Ranking variants of a minibinder against ClpV1

Our target is the Clp R domain of the AAA+ ATPase ClpV1 from Pseudomonas aeruginosa.

Target sequence: FGKLNSLAYKAIEAATVFCKLRGNPYVELVHWFHQILQLPDSDLHQIVRQSGIDPARLAKDLTEALDRLPRGSTSITDLSSHVEEAVERGWVYGSLMFGESQVRTGYLVIGILKTPSLRHALTGLSAEFAKLKVEALTERFD

Starting binder sequence: SRELERLKRKIRRYILAVSERHRRSRSIQLAANAFEGIVQESTDVAELERKFANFKRKIRILEQ

In silico complex, binder last:
Amino acid sequence: FGKLNSLAYKAIEAATVFCKLRGNPYVELVHWFHQILQLPDSDLHQIVRQSGIDPARLAKDLTEALDRLPRGSTSITDLSSHVEEAVERGWVYGSLMFGESQVRTGYLVIGILKTPSLRHALTGLSAEFAKLKVEALTERFD
Amino acid sequence: SRELERLKRKIRRYILAVSERHRRSRSIQLAANAFEGIVQESTDVAELERKFANFKRKIRILEQ
């Protein structure tokens, strides 16, 4: 996670605390995205506004997805494989497409959308995420 | 264009050589796979050259 920019890193720390407080066994994409969306300066927050995503519908969908997660874990909180892969994909695509060494939250979105299993996991949280288009996101960071 | 296809063939040979040299590196295999997709979708020579430079830089970092 040393590859994340400061904002994305802060959000993963907050997501870890949030996951623990809920008693969930793994930090999932939903924990992380929930925290990133609280940050008005994040790429994700701005992307949501610019893509025609309904913020009230998205917030409701994420809350419902959080409520579906298993509870009762008292063990050491761990990152889900989806979160780990999203970091890797965001770094790979951010560096290859834009030449950047740090991963911004917008690069996470691109990496997820370019990876079918992660794209499915993301749209499974909310159908509003289907409004995101890789081509438009790519132009944003050029 | 003929220039674009010639560049794509050159890059694909480079990717293959890197992938064979680093068969055990998950990071390099992931970067190579992602870049193959970028090459396939490319329609502009100058953009592809720039992204190829990014790829070579990333491989050098991962080889350390």

Every structure and outcome here reflects how a computer model sees the interface, and none comes from a laboratory measurement.

Round 1. We begin with the replacement L30V, in the binder's second helix, where leucine rests against the target's E88, R89 and V92. The variant ranks about level with the start, which remains the parent sequence. Valine keeps E88 and R89 but no longer reaches V92, so that contact seems dispensable here.

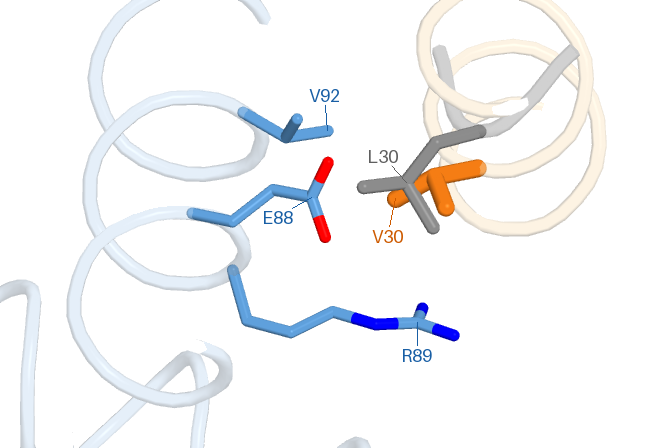
L30V beside target E88, R89 and V92, with the old side chain in gray, the new one in orange and target residues in blue. Throughout, dashed lines are the polar contacts of just the one model drawn; the discussion ignores those that don't recur across predictions.

Round 2. In the third helix we try K51M, at a lysine that only grazes the target's L96 and M97. Predicted binding is essentially unchanged. Methionine settles against both and against target Y93, but the binder shifts, making some new contacts and losing others, including the salt bridge from its R26 to target E88. The gains and losses may cancel.

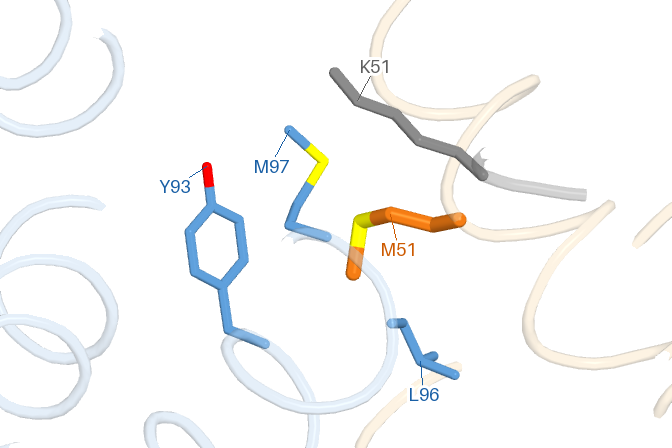
K51M with target residues Y93, L96 and M97.

Round 3. Next is A34Y, at a second-helix alanine that sits against the target's Y93. This variant is predicted to bind far worse. It cannot be placed reliably on the target, and a reasonable inference is that a space suited to a methyl group cannot take an aromatic ring.

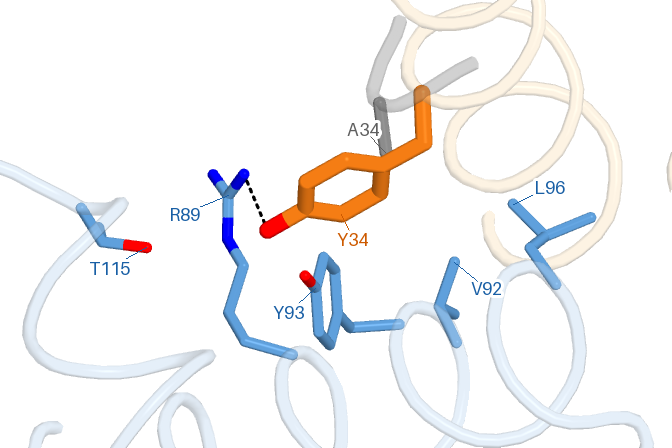
A34Y among target residues R89, V92, Y93, L96 and T115.

Round 4. L30R puts arginine in place of the leucine lying on target E88, R89 and V92. Predicted binding is much weaker. No dependable arrangement of the complex emerges, so contacts cannot tell us why, though a long, positive side chain might sit badly beside the target's own R89.

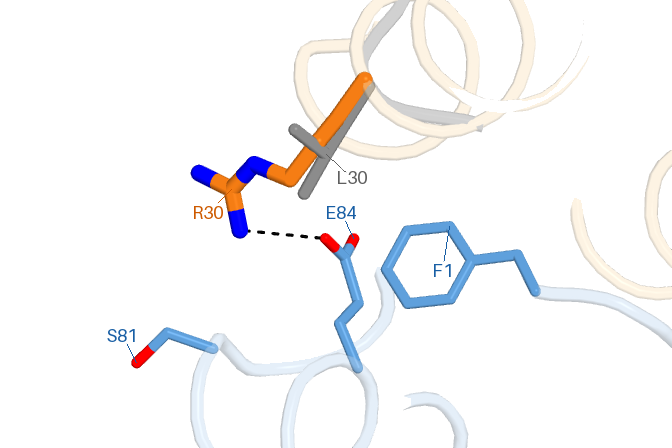
L30R, with the old binder overlaid on the new pose, and target F1, S81 and E84.

Round 5. With K51W, tryptophan replaces the lysine at the edge of the target's L96 and M97. The design ranks worse. Its position on the target is uncertain; perhaps the rigid double ring is harder to accommodate than flexible lysine or methionine.

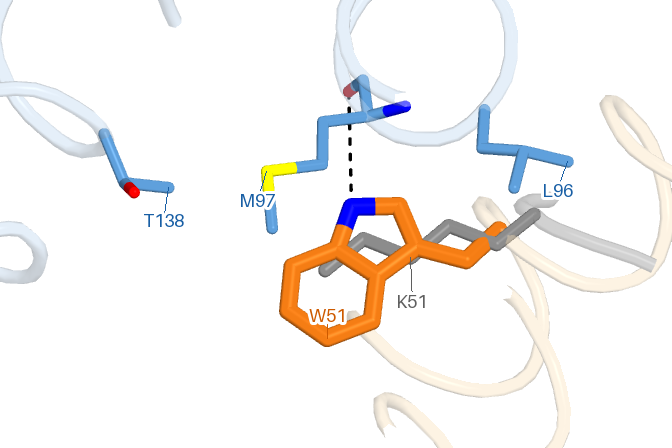
K51W with target residues L96, M97 and T138.

Round 6. K51R changes that same lysine, with its faint hold on target L96 and M97, to arginine. The result is expected to be a far stronger binder, and it becomes the parent sequence. Arginine lies along M97, hydrogen bonds to its backbone and forms a salt bridge with target D142. Since lysine is also positive, the advantage probably comes from the reach and multiple hydrogen bond donors of the guanidinium group.

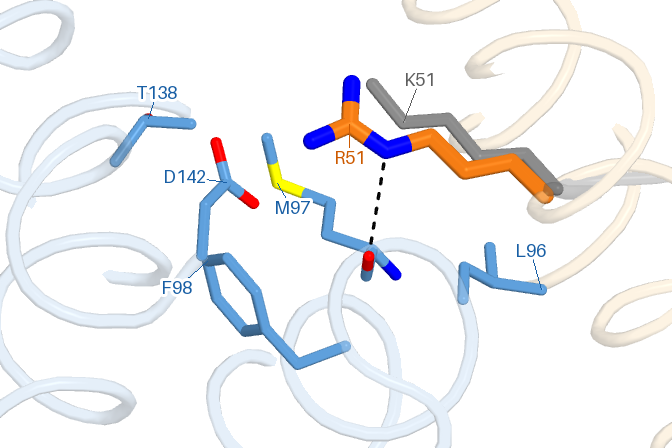
K51R with target residues L96, M97, F98, T138 and D142.

Round 7. Two replacements come together: L30I, at the leucine on target E88, R89 and V92, and E47Q, at a third-helix glutamate close to the like-charged target D142. The pair ranks better, and both join the parent sequence. Isoleucine only brushes the leucine's partners, while glutamine hydrogen bonds to D142. Trading repulsion for a hydrogen bond is a plausible explanation, but neither replacement is tested alone.

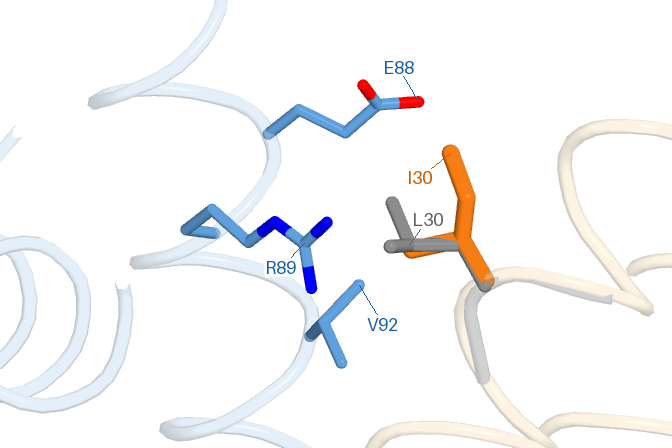
L30I beside target E88, R89 and V92.

Round 8. Now consider R51F, at the arginine that engages the target's M97 and D142. The variant ranks far worse than the parent sequence. Phenylalanine still leans on M97, but it can form neither the backbone hydrogen bond nor the salt bridge, which suggests that nonpolar contact alone is a poor substitute.

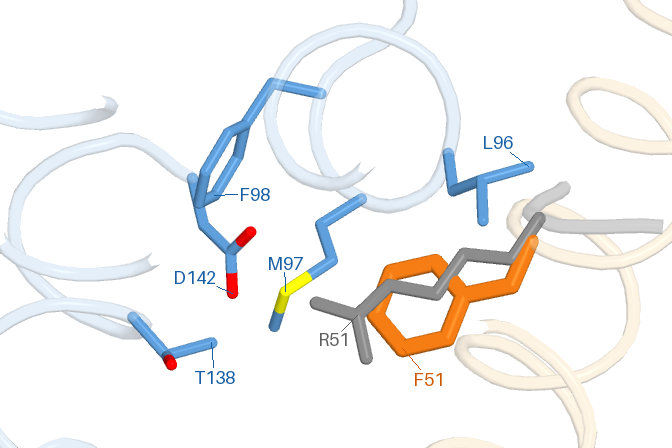
R51F with target residues L96, M97, F98, T138 and D142.

Round 9. F35V changes a second-helix phenylalanine that presses on the target's L96. We get a much weaker predicted binder. Valine hardly reaches L96, and although binder I30 gains contact, R26 loses its bridge to target E88 and R51 its hydrogen bond to target M97. The ring may therefore help seat the whole binder.

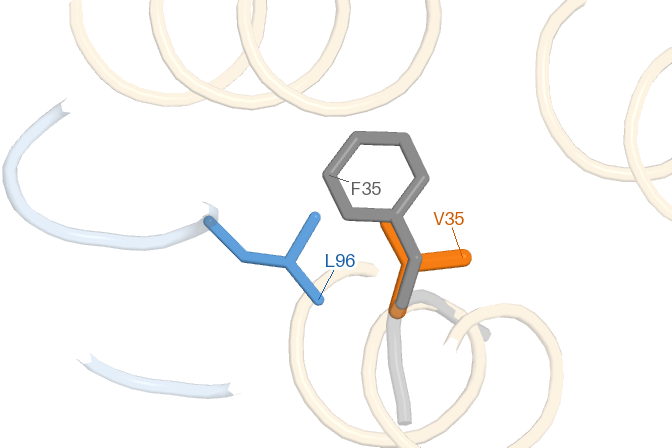
F35V next to target L96.

Round 10. K58H replaces a third-helix lysine that lies across target V92, S95 and L96 and hydrogen bonds to S95. Predicted binding is slightly stronger, and histidine enters the parent sequence. It preserves those contacts and adds target W91, while binder I30 closes on target R89. The small gain may reflect a ring that can both fit this surface and hydrogen bond.

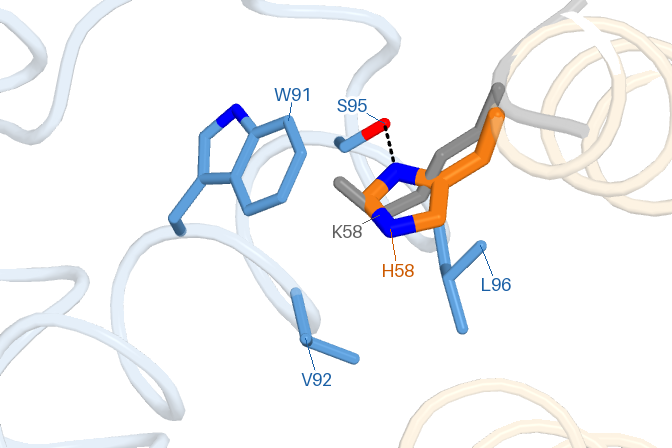
K58H with target residues W91, V92, S95 and L96.

Round 11. R51E reverses the charge of the residue that bonds to the target's M97 backbone and D142. This design is predicted to bind worse. Glutamate merely skims target L96 and M97, and it can neither donate to a backbone carbonyl nor pair with an acid. New contacts elsewhere, including a hydrogen bond from binder S27 to target E88, apparently do not compensate.

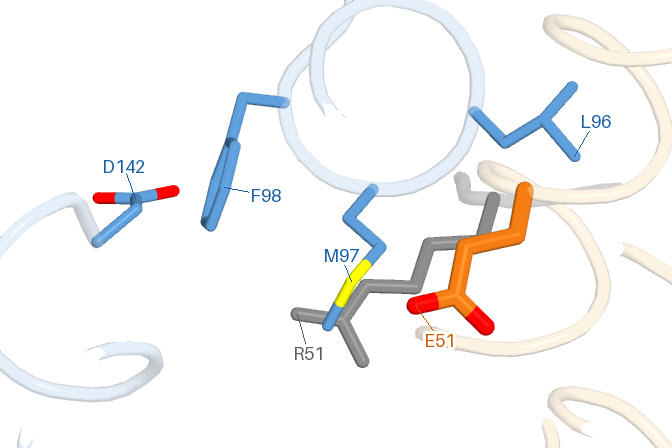
R51E with target residues L96, M97, F98 and D142.

Round 12. Here we combine R26Y and N54Y. In the second helix R26 pairs with target E88, and in the third N54 touches target L96 and hydrogen bonds to its backbone. The combination ranks far worse. Y26 scarcely meets E88, while Y54 spreads over target L96, M97, F98 and G99 without the hydrogen bond. Lost polar interactions may outweigh the broader contact, though we cannot divide the blame.

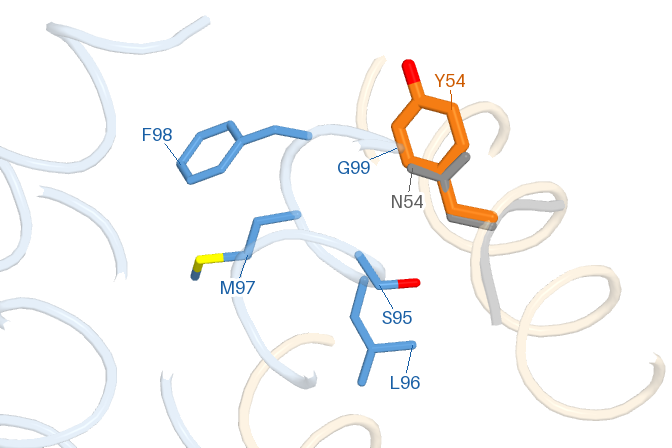
N54Y along target S95, L96, M97, F98 and G99.

Round 13. I30E puts an acid where isoleucine meets the target's R89. The ranking hardly moves, and the parent sequence keeps isoleucine. Glutamate sits near the like charge of target E88, the binder's R26 loses its bridge to that residue, and its N54 picks up target G99. These contacts do not readily explain the tolerance, but they suggest the R26 bridge is not essential.

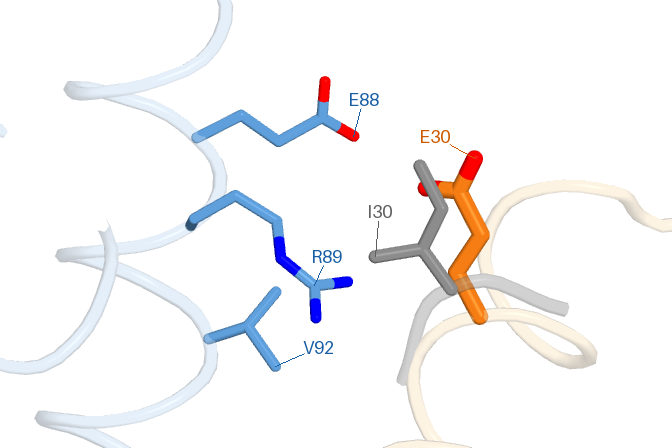
I30E beside target E88, R89 and V92.

Round 14. R51Y offers a ring with a hydroxyl in place of the arginine linking target M97 and D142. Predicted binding is weaker. Tyrosine stays against M97 but makes neither of arginine's polar interactions. That loss probably dominates, even though binder S27 and R57 gain hydrogen bonds to target E88 and the G99 backbone, respectively.

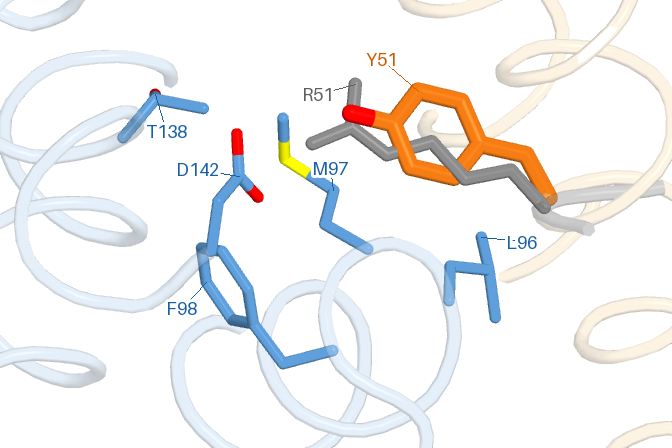
R51Y with target residues L96, M97, F98, T138 and D142.

Round 15. We pair E41Q, at a second-helix glutamate bridging to target K114, with H58K, at the histidine on target W91, V92, S95 and L96. The variant is expected to be a weaker binder. Glutamine finds no lasting partner, lysine retains the histidine's contacts, and binder I30 and F35 slip off target R89 and L96. Lysine ranks only slightly below histidine in round 10, so the lost salt bridge may contribute too.

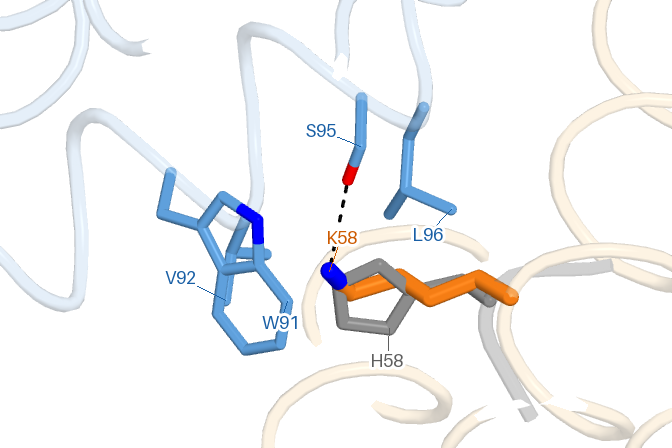
H58K with target residues W91, V92, S95 and L96.

Round 16. R57K alters a third-helix arginine that has no consistent contact with the target. Predicted binding stays about the same, and the parent sequence is kept. Lysine just brushes target G99, as fits a conservative change at what seems to be the rim of the interface.

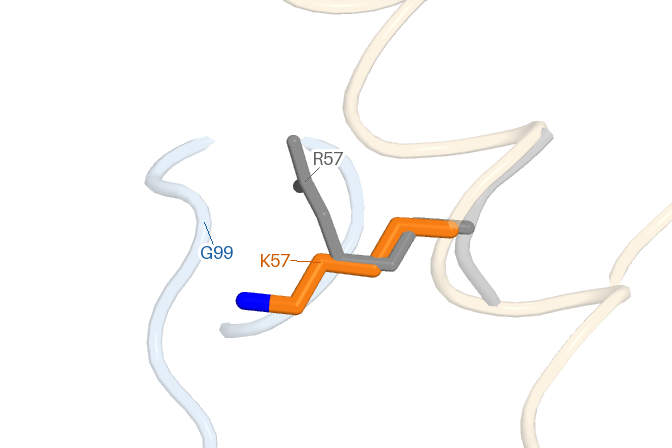
R57K near target G99.

Round 17. E41Y and H58M replace the glutamate paired with target K114 and the histidine that covers target W91, V92, S95 and L96. The design ranks about even with the parent sequence, and neither replacement is carried forward. Tyrosine makes no stable contact. Methionine covers the same patch without the hydrogen bond to S95, while binder N54 gains one to the S95 backbone. Either the lost interactions matter little or the changes offset each other.

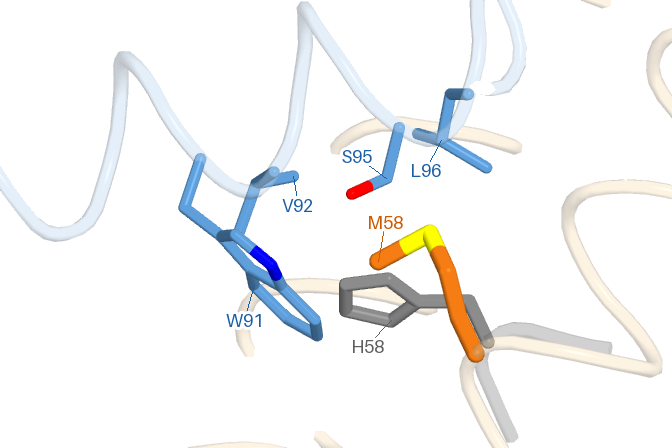
H58M with target residues W91, V92, S95 and L96.

Round 18. I38Y changes a second-helix isoleucine nestled among the target's Y93, L96 and M97. Predicted binding is far weaker. Of these, tyrosine holds only M97; the salt bridges from binder R26 and E41 also disappear, and F35 leaves target L96. The larger side chain probably fits poorly and disturbs the seating of the helix.

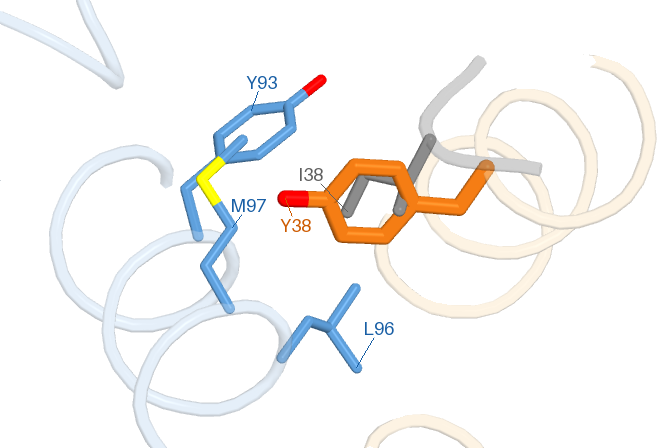
I38Y among target Y93, L96 and M97.

Round 19. A34D introduces an acid at the alanine facing the target's Y93. The variant ranks worse. Yet aspartate touches target R89, V92 and Y93 and forms a salt bridge with R89, so contacts alone do not explain the result. Stripping water from a charged group in a tight space may cost more than the bridge returns.

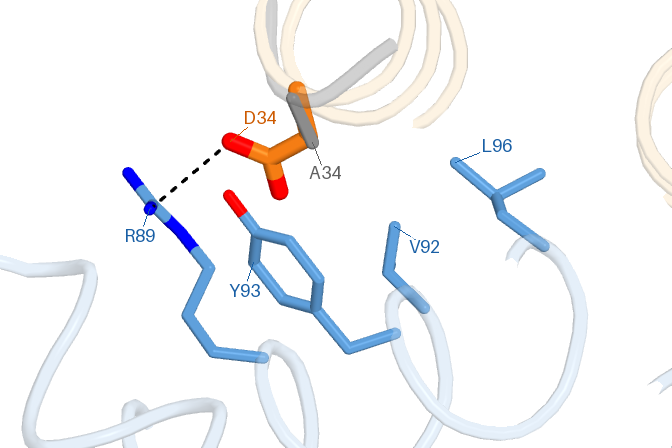
A34D with target residues R89, V92, Y93 and L96.

The best design overall is the parent sequence from round 10. It carries L30I, E47Q, K51R and K58H, ranks far better than the start, and has a confidently predicted interface.

Final binder sequence: SRELERLKRKIRRYILAVSERHRRSRSIQIAANAFEGIVQESTDVAQLERRFANFKRHIRILEQ

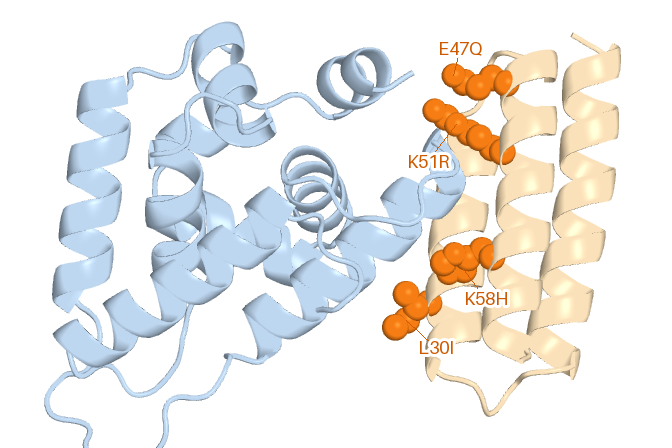
The whole final complex, with the target in pale blue, the binder in pale orange and side chains that differ from the start as orange spheres.

So what does this target want? The predictions favor a closely fitted nonpolar center over the target's Y93, L96 and M97. On the binder, that means a small alanine at 34, an aromatic phenylalanine at 35 and a branched isoleucine at 38. Binder F55 and L62 also contact target L96 and W91, respectively, though neither is varied.

Around that center, the clearest preference is for arginine at binder position 51, reaching both the target's M97 backbone and D142. Histidine is slightly favored over lysine at 58. Neutral glutamine at 47 and asparagine at 54 look useful, but the evidence comes from paired replacements. The salt bridges from binder R26 and E41 are less certain, since each can vanish in a variant that ranks about the same.

Binder position 30 accepts several side chains, and 57 accepts lysine. The predictions argue against arginine at 30, bulk or negative charge at 34, a small side chain at 35, tyrosine at 38, and aromatic or acidic residues at 51.